Engineer: What makes this site chemically awkward for a binder?

Analyst: It is mixed. The target, the adapter protein ClpS from Pelagibacterium, offers greasy side chains on its helices with acids and a lysine close by, then a loop where much of what is exposed is backbone. A binder has to cover the grease without stranding charges, and still meet the polar parts.

Engineer: And what are we reasoning from?

Analyst: Computation alone: the structures and the binding outcomes here are all predicted, none measured. The binder is an antibody Fv, with chains VH and VL, and residues are numbered sequentially along each chain, not in an antibody scheme.

Engineer: Here are the sequences we begin with.
Target, ClpS: MSDTSTKQRTQTKLKTARPKLHKVILINDDYTPREFVVKVLESVFRLAEPQAESIMMTAHQKGAAVIAVYTKEIAETKADEAIELSQQFGFPLMVTTEPEE
Starting binder: VH: EVQLVESGGGLVQPGGSLRLSCAASEFTLSRYVMSWVRQAPGKGLEWVSVIGLGDLAFYADSVKGRFTISRDSSKNTLYLQMNSLRAEDTAVYYCARALPGRGLDYWGQGTLVTVSS VL: DIQMTQPPSPLFASVGDRVTITCRASQSVLNTLAWYQQKPGKAPKLLIYKGSTLQSGVPSRFSGSGSETEFTLTISSLQPDDFATYYCQQLRGLHPTFGQGTKVEIK

Structure prediction before any mutation:
Amino acid sequence: MSDTSTKQRTQTKLKTARPKLHKVILINDDYTPREFVVKVLESVFRLAEPQAESIMMTAHQKGAAVIAVYTKEIAETKADEAIELSQQFGFPLMVTTEPEE
Amino acid sequence: EVQLVESGGGLVQPGGSLRLSCAASEFTLSRYVMSWVRQAPGKGLEWVSVIGLGDLAFYADSVKGRFTISRDSSKNTLYLQMNSLRAEDTAVYYCARALPGRGLDYWGQGTLVTVSS
Amino acid sequence: DIQMTQPPSPLFASVGDRVTITCRASQSVLNTLAWYQQKPGKAPKLLIYKGSTLQSGVPSRFSGSGSETEFTLTISSLQPDDFATYYCQQLRGLHPTFGQGTKVEIK
């Protein structure tokens, strides 16, 4: 195993205070009722009804839709809240997070 | 042992209002989905409403806009505010506790609402 | 809403009979179906959930089967305590609707 000549240091030259942003993503499932999805988007993510309906339909048609973008901690908290609410009602709603490039 | 006790039923005129209460004991009501189910005399069971986390609520079409489900965590009590009552709302009203995918595992004994002139 | 249909009532039976009660859904509810027993003047009692799982404290003569759109409650040997009305309820939809009930009466 040759150690090829350079240890590469990749590091931000200046540490910034800006937190990384994360997408919260609704994943389509064929089980969870559409009205329930819309109500979760309105209550947990504080979206207006037309926007919530549009996101739900996008997830239905395309398989996934971005709900919103937050800092990492907020995105994870919102995703967990949506999942917990769905589980309490017995629905398998899938909400994930990923970094925004 | 889990108990649910409904109260507040009675005779009311059409167009009137009534608030039902359901006191829960031996469990924390706000940690569960709670439901109202009604049964008209001699008829079958009809789901009315549910309430869950964050006070997210859903209603049967027959009562939507007229009935409001709510709860008070400090009193461990579920409510059903019924407005614009109609003769077809005459029923025994049950409160029940729901478990995900398991249905209604505990029921109260019901309270009768009679809507009549 | 998902419509739940039970056969016409009443169903006449004698003690010792094997009794079957069916429930049909207007669309698939997977296995998210519950069965309840109700006696006159009493609240309903959960018997079976998820189509076939027996609720704690329910006698083993009760069983459930089926999935998707067709479900059956079976009482293997009817006892005097089993004369009652039986309801199915689906838990798949937003509105967890009941069937209209099937009353089991003495023959």
């Amino acid at each position: 195993m040759s150690d090829t000549s350079t240890k590469q240091r990749t590091q931000t030259k200046l540490k910034t205070a800006r937190p990384k942003l994360h997408k919260v993503i609704l994943i389509n499932d064929d089980y969870t009722p559409r009205e329930f999805v819309v109500k979760v988007l309105e209550s947990v993510f504080r979206l207006a009804e037309p926007q919530a309906e549009s996101i739900m339909m996008t997830a239905h048609q395309k398989g996934a839709a971005v709900i919103a973008v937050y800092t990492k901690e907020i995105a994870e908290t919102k995703a967990d809240e949506a999942i917990e609410l769905s589980q309490q009602f017995g629905f398998p709603l899938m909400v994930t997070t990923e970094p925004e490039e | 042992e889990v108990q649910l006790v409904e109260s507040g039923g009675g005779l009311v005129q059409p167009g009137g209002s009534l608030r039902l209460s359901c006191a829960a004991s031996e469990f924390t009501l706000s940690r569960y989905v709670m439901s109202w189910v009604r049964q008209a005399p001699g008829k079958g069971l009809e789901w009315v409403s549910v309430i869950g986390l964050g006070d997210l609520a859903f209603y049967a079409d027959s009562v939507k806009g007229r009935f409001t489900i709510s709860r008070d965590s400090s009193k461990n009590t579920l409510y059903l505010q019924m407005n614009s009552l109609r003769a077809e709302d005459t029923a025994v009203y049950y409160c029940a506790r729901a478990l995900p995918g398991r249905g209604l595992d505990y029921w109260g004994q019901g309270t009768l609402v009679t809507v009549s002139s | 809403d998902i419509q739940m249909t039970q056969p016409p009532s009443p169903l006449f039976a004698s003690v010792g009979d094997r009794v079957t009660i069916t429930c049909r859904a207007s669309q698939s509810v997977l296995n998210t179906l519950a069965w309840y027993q109700q006696k006159p003047g009493k609240a309903p009692k959960l018997l079976i959930y998820k189509g076939s799982t027996l609720q704690s404290g329910v006698p083993s003569r009760f069983s459930g089967s089926g999935s998707e759109t067709e479900f059956t409650l079976t009482i293997s040997s009817l006892q005097p305590d089993d004369f009652a009305t039986y309801y199915c309820q689906q838990l798949r939809g937003l509105h967890p609707t009941f069937g209209q009930g099937t009353k089991v009466e003495i023959k």

Engineer: The starting design is our first baseline. Take VH V33D, in CDR-H1. The valine rests against the target's Q88 and F89. Is the swap predicted to strengthen the hold on the target?

Analyst: No, predicted binding gets weaker, so the baseline stays. D33 still meets Q88 but loses F89, and VL R92 loses its side-chain hydrogen bond to the backbone of the target's Y31. A likely reason is that a negative charge is a poor neighbor for a phenylalanine ring.

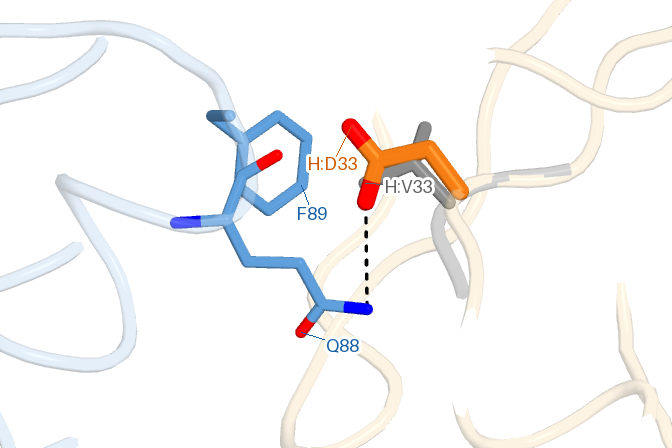
Close-up of VH V33D, with the old side chain in gray, the new one in orange and the target's Q88 and F89 in blue. The close-ups each come from a single predicted structure, whose polar contacts are dashed; the text goes by what most predictions agree on, which may be fewer bonds.

Engineer: Next, a double: VH G52E in CDR-H2 plus VL G93Y in CDR-L3. G52 only grazes the target's Q88 and F89, and G93 only grazes P33 and F91. Is this design worth pursuing for binding?

Analyst: No, it is predicted to bind far worse, and the baseline is unchanged. The model no longer settles on a trustworthy placement, so no new contacts can be read. Both swaps put a bulky side chain where glycine had none, which may be too much to fit, but the pair can't say which one does the harm.

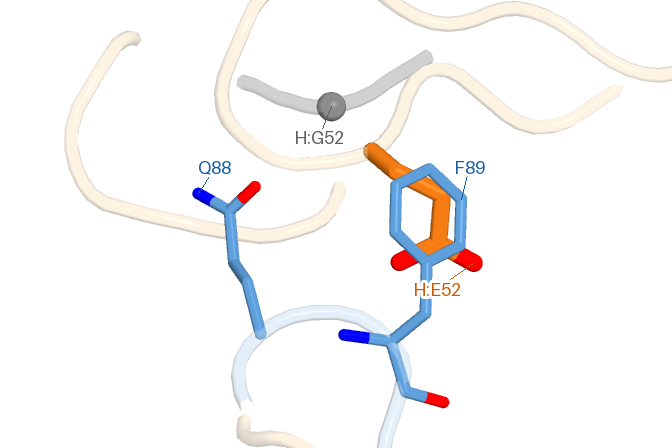
Close-up of VH G52E, laid onto the earlier design's pose, near the target's Q88 and F89.

Engineer: VH L56S, also in CDR-H2. The leucine lies against the target's F36, K39, L85 and F89. Is this design a poorer predicted binder than the baseline?

Analyst: Yes, a much poorer one by prediction, so L56 stays. The modelled interface loses its definition, and no contacts for S56 can be trusted. Serine is small and polar, so it probably can't replace the greasy cover that leucine gives F36, L85 and F89.

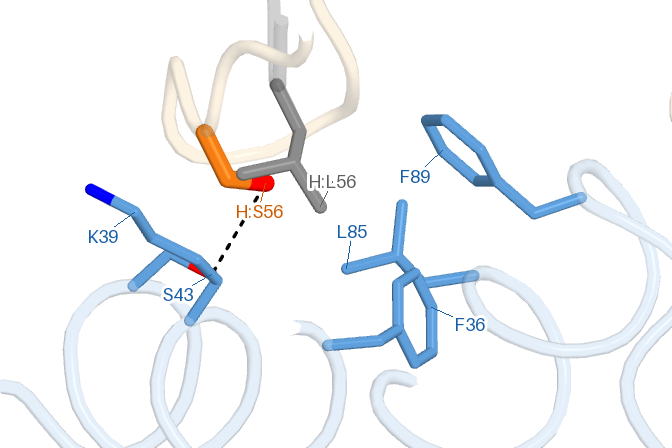
Close-up of VH L56S beside the target's F36, K39, S43, L85 and F89.

Engineer: VH G101Q, in CDR-H3. The glycine has no steady contact with the target. Is this the better predicted binder?

Analyst: Yes, predicted better, and Q101 joins the baseline. Its side chain now hydrogen-bonds to the backbone of the target's G90, while neighboring P100 lets go of Q88. The gain plausibly comes from giving the exposed loop backbone a polar partner.

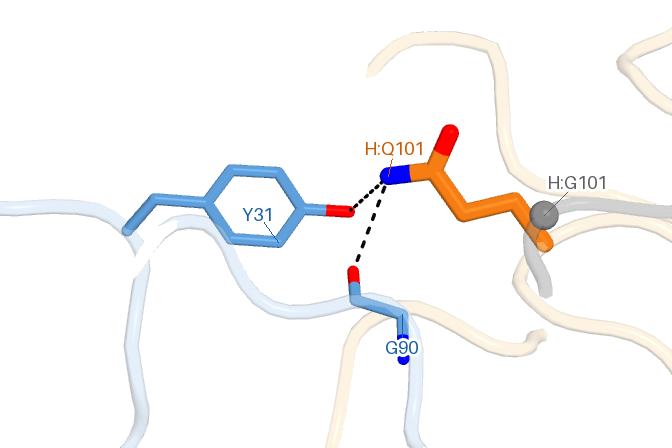
Close-up of VH G101Q near the target's Y31 and G90.

Engineer: VH R31S, in CDR-H1. R31 makes a hydrogen bond to the target's Q88 through its own backbone. Could you be kind and say whether the binder is predicted to attach better after this swap?

Analyst: No, about as before in the predictions, so R31 is kept. S31 makes the same backbone hydrogen bond to Q88. That bond doesn't depend on arginine's side chain, which probably explains the tie.

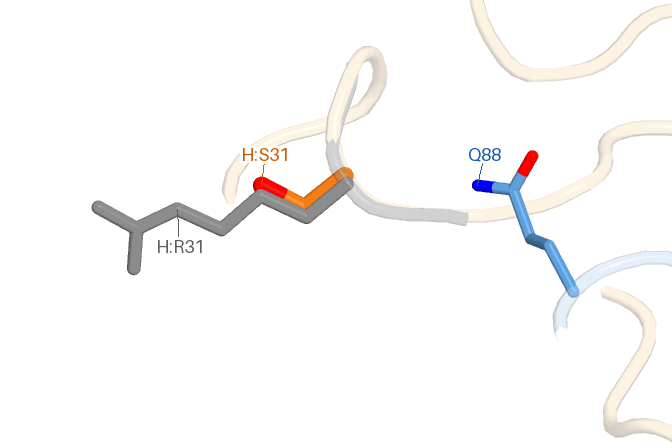
Close-up of VH R31S at the target's Q88.

Engineer: Over to the light chain: VL T32V, in CDR-L1. The threonine just brushes the target's Y31. Is the swap expected to strengthen binding?

Analyst: Yes, binding is predicted to strengthen, and V32 is carried forward. Yet valine brushes Y31 just as lightly, so the contacts don't explain the gain. Trading a hydroxyl for a methyl beside an aromatic ring may help, but that is a tentative reading.

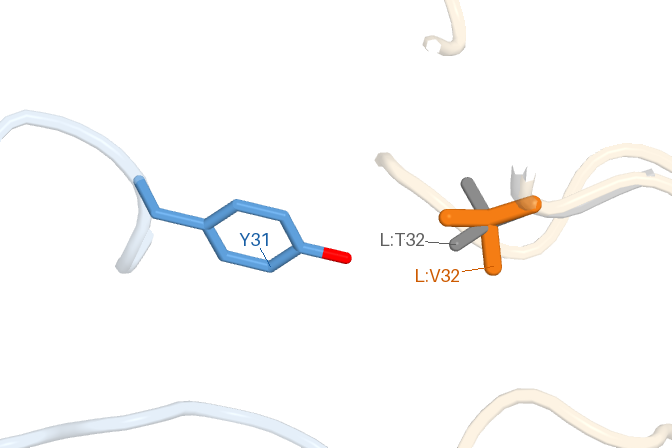
Close-up of VL T32V beside the target's Y31.

Engineer: VH L53V, in CDR-H2. The leucine leans on the target's E84 and L85, and its backbone hydrogen-bonds to Q88. Is the design worth pursuing for binding?

Analyst: No, it is predicted to bind far worse, so L53 remains. V53 keeps the backbone hydrogen bond and touches Q88, but its contacts with E84 and L85 are gone. Valine is the shorter side chain, and probably doesn't reach them.

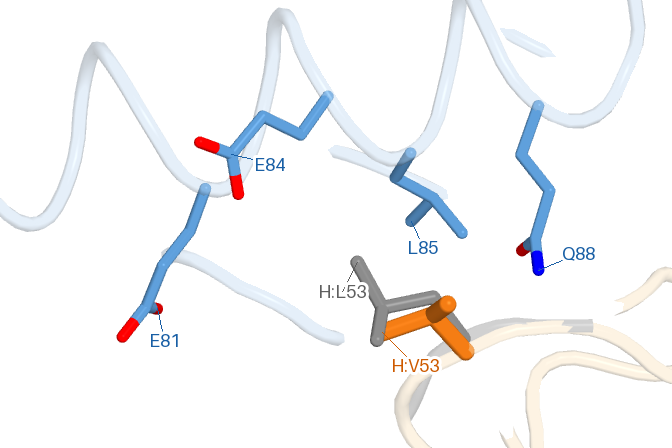
Close-up of VH L53V with the target's E81, E84, L85 and Q88.

Engineer: One residue along, VH G54L. The glycine makes no steady contact. Is this design a poorer predicted binder than the baseline?

Analyst: No, it is predicted to be a better binder, and L54 enters the baseline. The leucine settles against the target's V44 and E81, and VH L56 gains contact with F89. The likely benefit is new greasy surface covering V44.

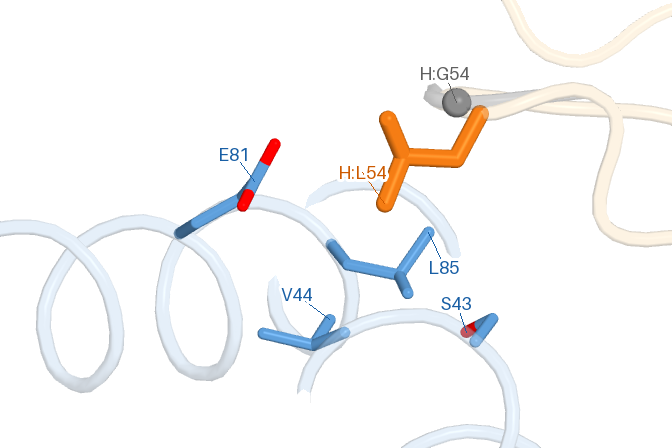
Close-up of VH G54L near the target's S43, V44, E81 and L85.

Engineer: Another double: VH V33A plus VH L56V. V33 touches the target's Q88 and F89; L56 touches F36, K39, L85 and F89. Is this the better predicted binder?

Analyst: Yes, predicted better, and both swaps are carried forward. A33 keeps only Q88, and V56 keeps K39, L85 and F89 but gives up F36. Meanwhile VH V50 comes to rest on F89 and VH L54 on S43. Perhaps the smaller side chains let their neighbors sit closer, though the two swaps can't be credited separately.

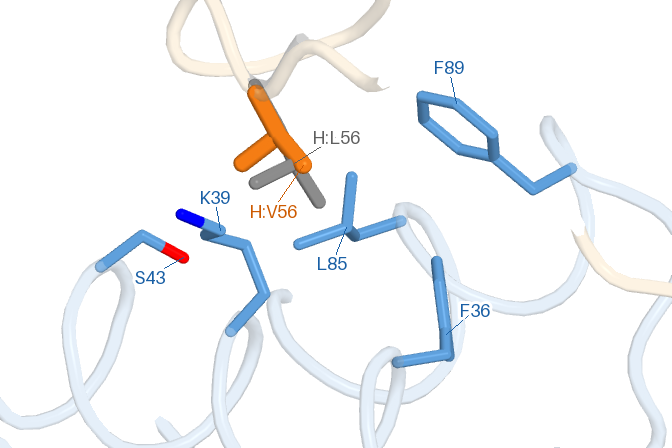
Close-up of VH L56V, one of the paired swaps, with the target's F36, K39, S43, L85 and F89.

Engineer: VH G52R returns to the glycine that grazes the target's Q88 and F89. Could you say whether the binder is predicted to attach better this time?

Analyst: No, it is predicted to attach much less well, and G52 stays. Again the model gives no dependable placement to read contacts from. This time nothing else changes, so the arginine itself is at fault in the prediction, most likely because it is too large for the spot.

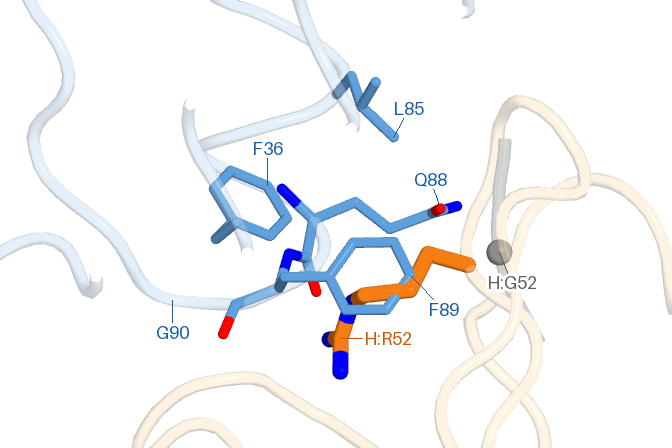
Close-up of VH G52R, laid onto the earlier design's pose, near the target's F36, L85, Q88, F89 and G90.

Engineer: VH R31L plus VH V50Y. R31 offers its backbone hydrogen bond to the target's Q88, and V50 sits on F89. Does the pair strengthen predicted binding?

Analyst: No, predicted binding gets much weaker, and the baseline holds. Oddly, L31 keeps the backbone bond and Y50 still sits on F89, so the listed contacts don't explain the drop. Nor can the pair show which swap is responsible.

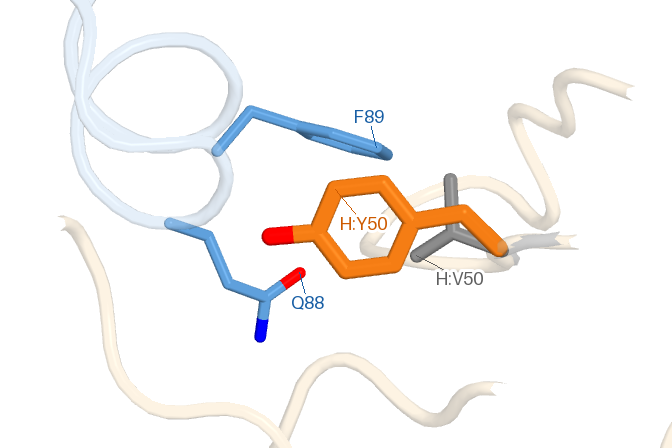
Close-up of VH V50Y, one of the paired swaps, with the target's Q88 and F89.

Engineer: VH L53Y. The leucine covers the target's E84 and L85 and makes its backbone hydrogen bond to Q88. Is the design worth pursuing for binding?

Analyst: Not for binding; it's predicted to be unchanged, and L53 stays. Y53 keeps all of those contacts and adds E81, but VH L54 loses S43 and V44. The gain and the loss may simply offset each other.

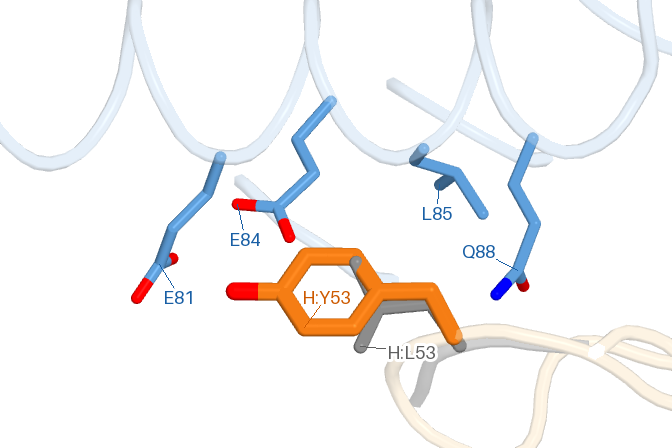
Close-up of VH L53Y with the target's E81, E84, L85 and Q88.

Engineer: VH Q101K. The glutamine's side chain now hydrogen-bonds to the target's Y31 and to the backbone of G90, and also rests on G90. Is the lysine design a poorer predicted binder?

Analyst: No, an equivalent binder by prediction, so Q101 stays. K101 still rests on G90 but shows neither hydrogen bond. The contacts alone would suggest a loss, and they don't say what makes up for it.

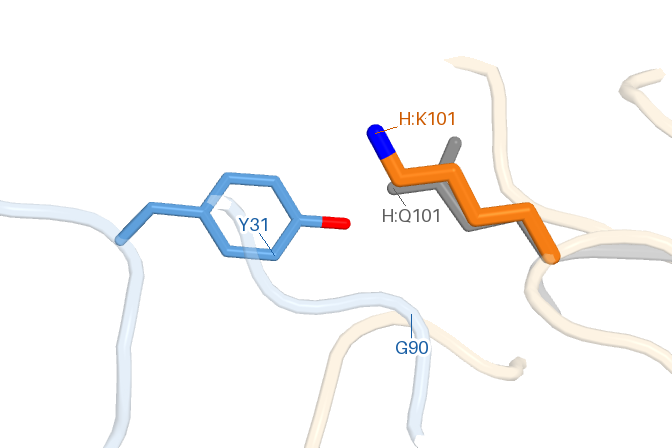
Close-up of VH Q101K near the target's Y31 and G90.

Engineer: VH V56W. The valine touches the target's K39, L85 and F89. Is tryptophan predicted to be the better binder here?

Analyst: No, predicted far worse, and V56 stays. The modelled complex loses its definition, leaving no contacts to trust. Tryptophan is greasy enough, so its bulk is the likelier problem.

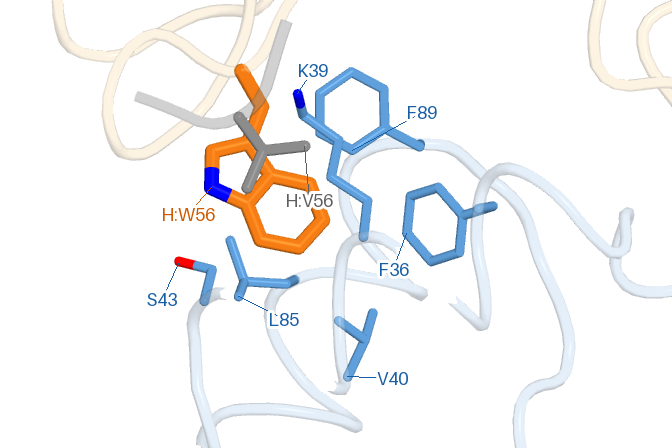
Close-up of VH V56W with the target's F36, K39, V40, S43, L85 and F89.

Engineer: VH Q101Y, starting from the same glutamine contacts with Y31 and G90. Is the binder predicted to attach better with tyrosine?

Analyst: No, about as before in the predictions, so Q101 is retained. Y101 keeps the side-chain hydrogen bond to the backbone of G90 and rests on that glycine, but loses the bond to Y31. Holding on to the G90 contacts may be why it keeps pace.

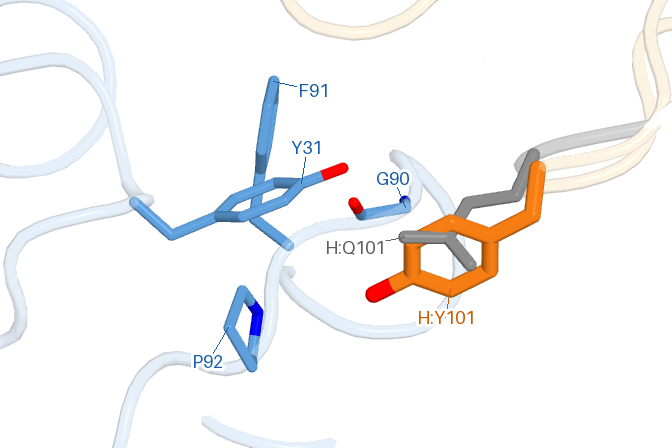
Close-up of VH Q101Y near the target's Y31, G90, F91 and P92.

Engineer: Which design stands as the overall best?

Analyst: The one carrying VH V33A, G54L, L56V and G101Q plus VL T32V. It is predicted to bind far better than the starting design, with a confidently modelled interface.
Final binder: VH: EVQLVESGGGLVQPGGSLRLSCAASEFTLSRYAMSWVRQAPGKGLEWVSVIGLLDVAFYADSVKGRFTISRDSSKNTLYLQMNSLRAEDTAVYYCARALPQRGLDYWGQGTLVTVSS VL: DIQMTQPPSPLFASVGDRVTITCRASQSVLNVLAWYQQKPGKAPKLLIYKGSTLQSGVPSRFSGSGSETEFTLTISSLQPDDFATYYCQQLRGLHPTFGQGTKVEIK

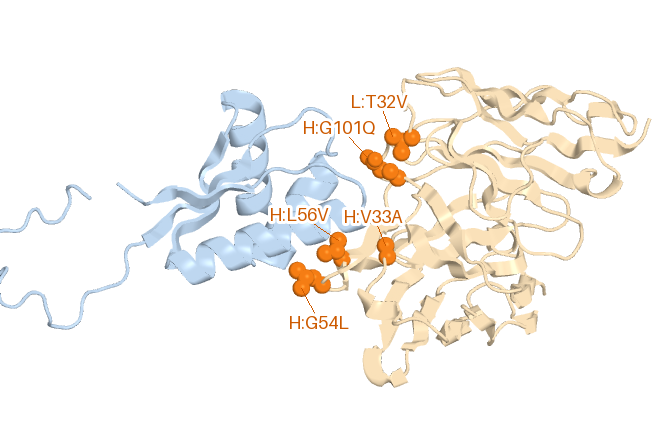
The whole final complex, with the target in pale blue, the binder in pale orange and the side chains that differ from the start as orange spheres.

Engineer: So what does this target want from a binder?

Analyst: The predictions favor a greasy CDR-H2 of carefully chosen sizes. At VH 53, use a side chain long enough to cover E84 and L85: leucine and tyrosine come out level, valine far behind. At VH 54, leucine beats glycine by reaching V44. At VH 56, choose a mid-sized aliphatic, since serine and tryptophan both fail; valine does well there, though only tested alongside V33A. Leave VH 52 as glycine: arginine fails alone, and glutamate fails in a pair.

Engineer: And outside that loop?

Analyst: At VH 33, avoid aspartate's charge beside F89; small and uncharged looks suitable, with the same doubt about the pair. At VH 31, the backbone bond to Q88 matters more than the side chain, as serine matches arginine, but leucine there with tyrosine at VH 50 is a combination to avoid. At VH 101, glutamine improves on glycine, and lysine or tyrosine does equally well, so no single hydrogen bond looks essential. At VL 32, valine is favored over threonine for reasons the contacts leave open.

Engineer: Does anything important go untested?

Analyst: Yes. In the final model VH F58 covers F36 and F89, VH K64 forms a salt bridge with E35, VL R92 hydrogen-bonds to the backbone of D30 and Y31, and VL L94 sits on P33 and F36. Those contacts suit the site's chemistry, but none of these positions is varied, so their worth remains an inference.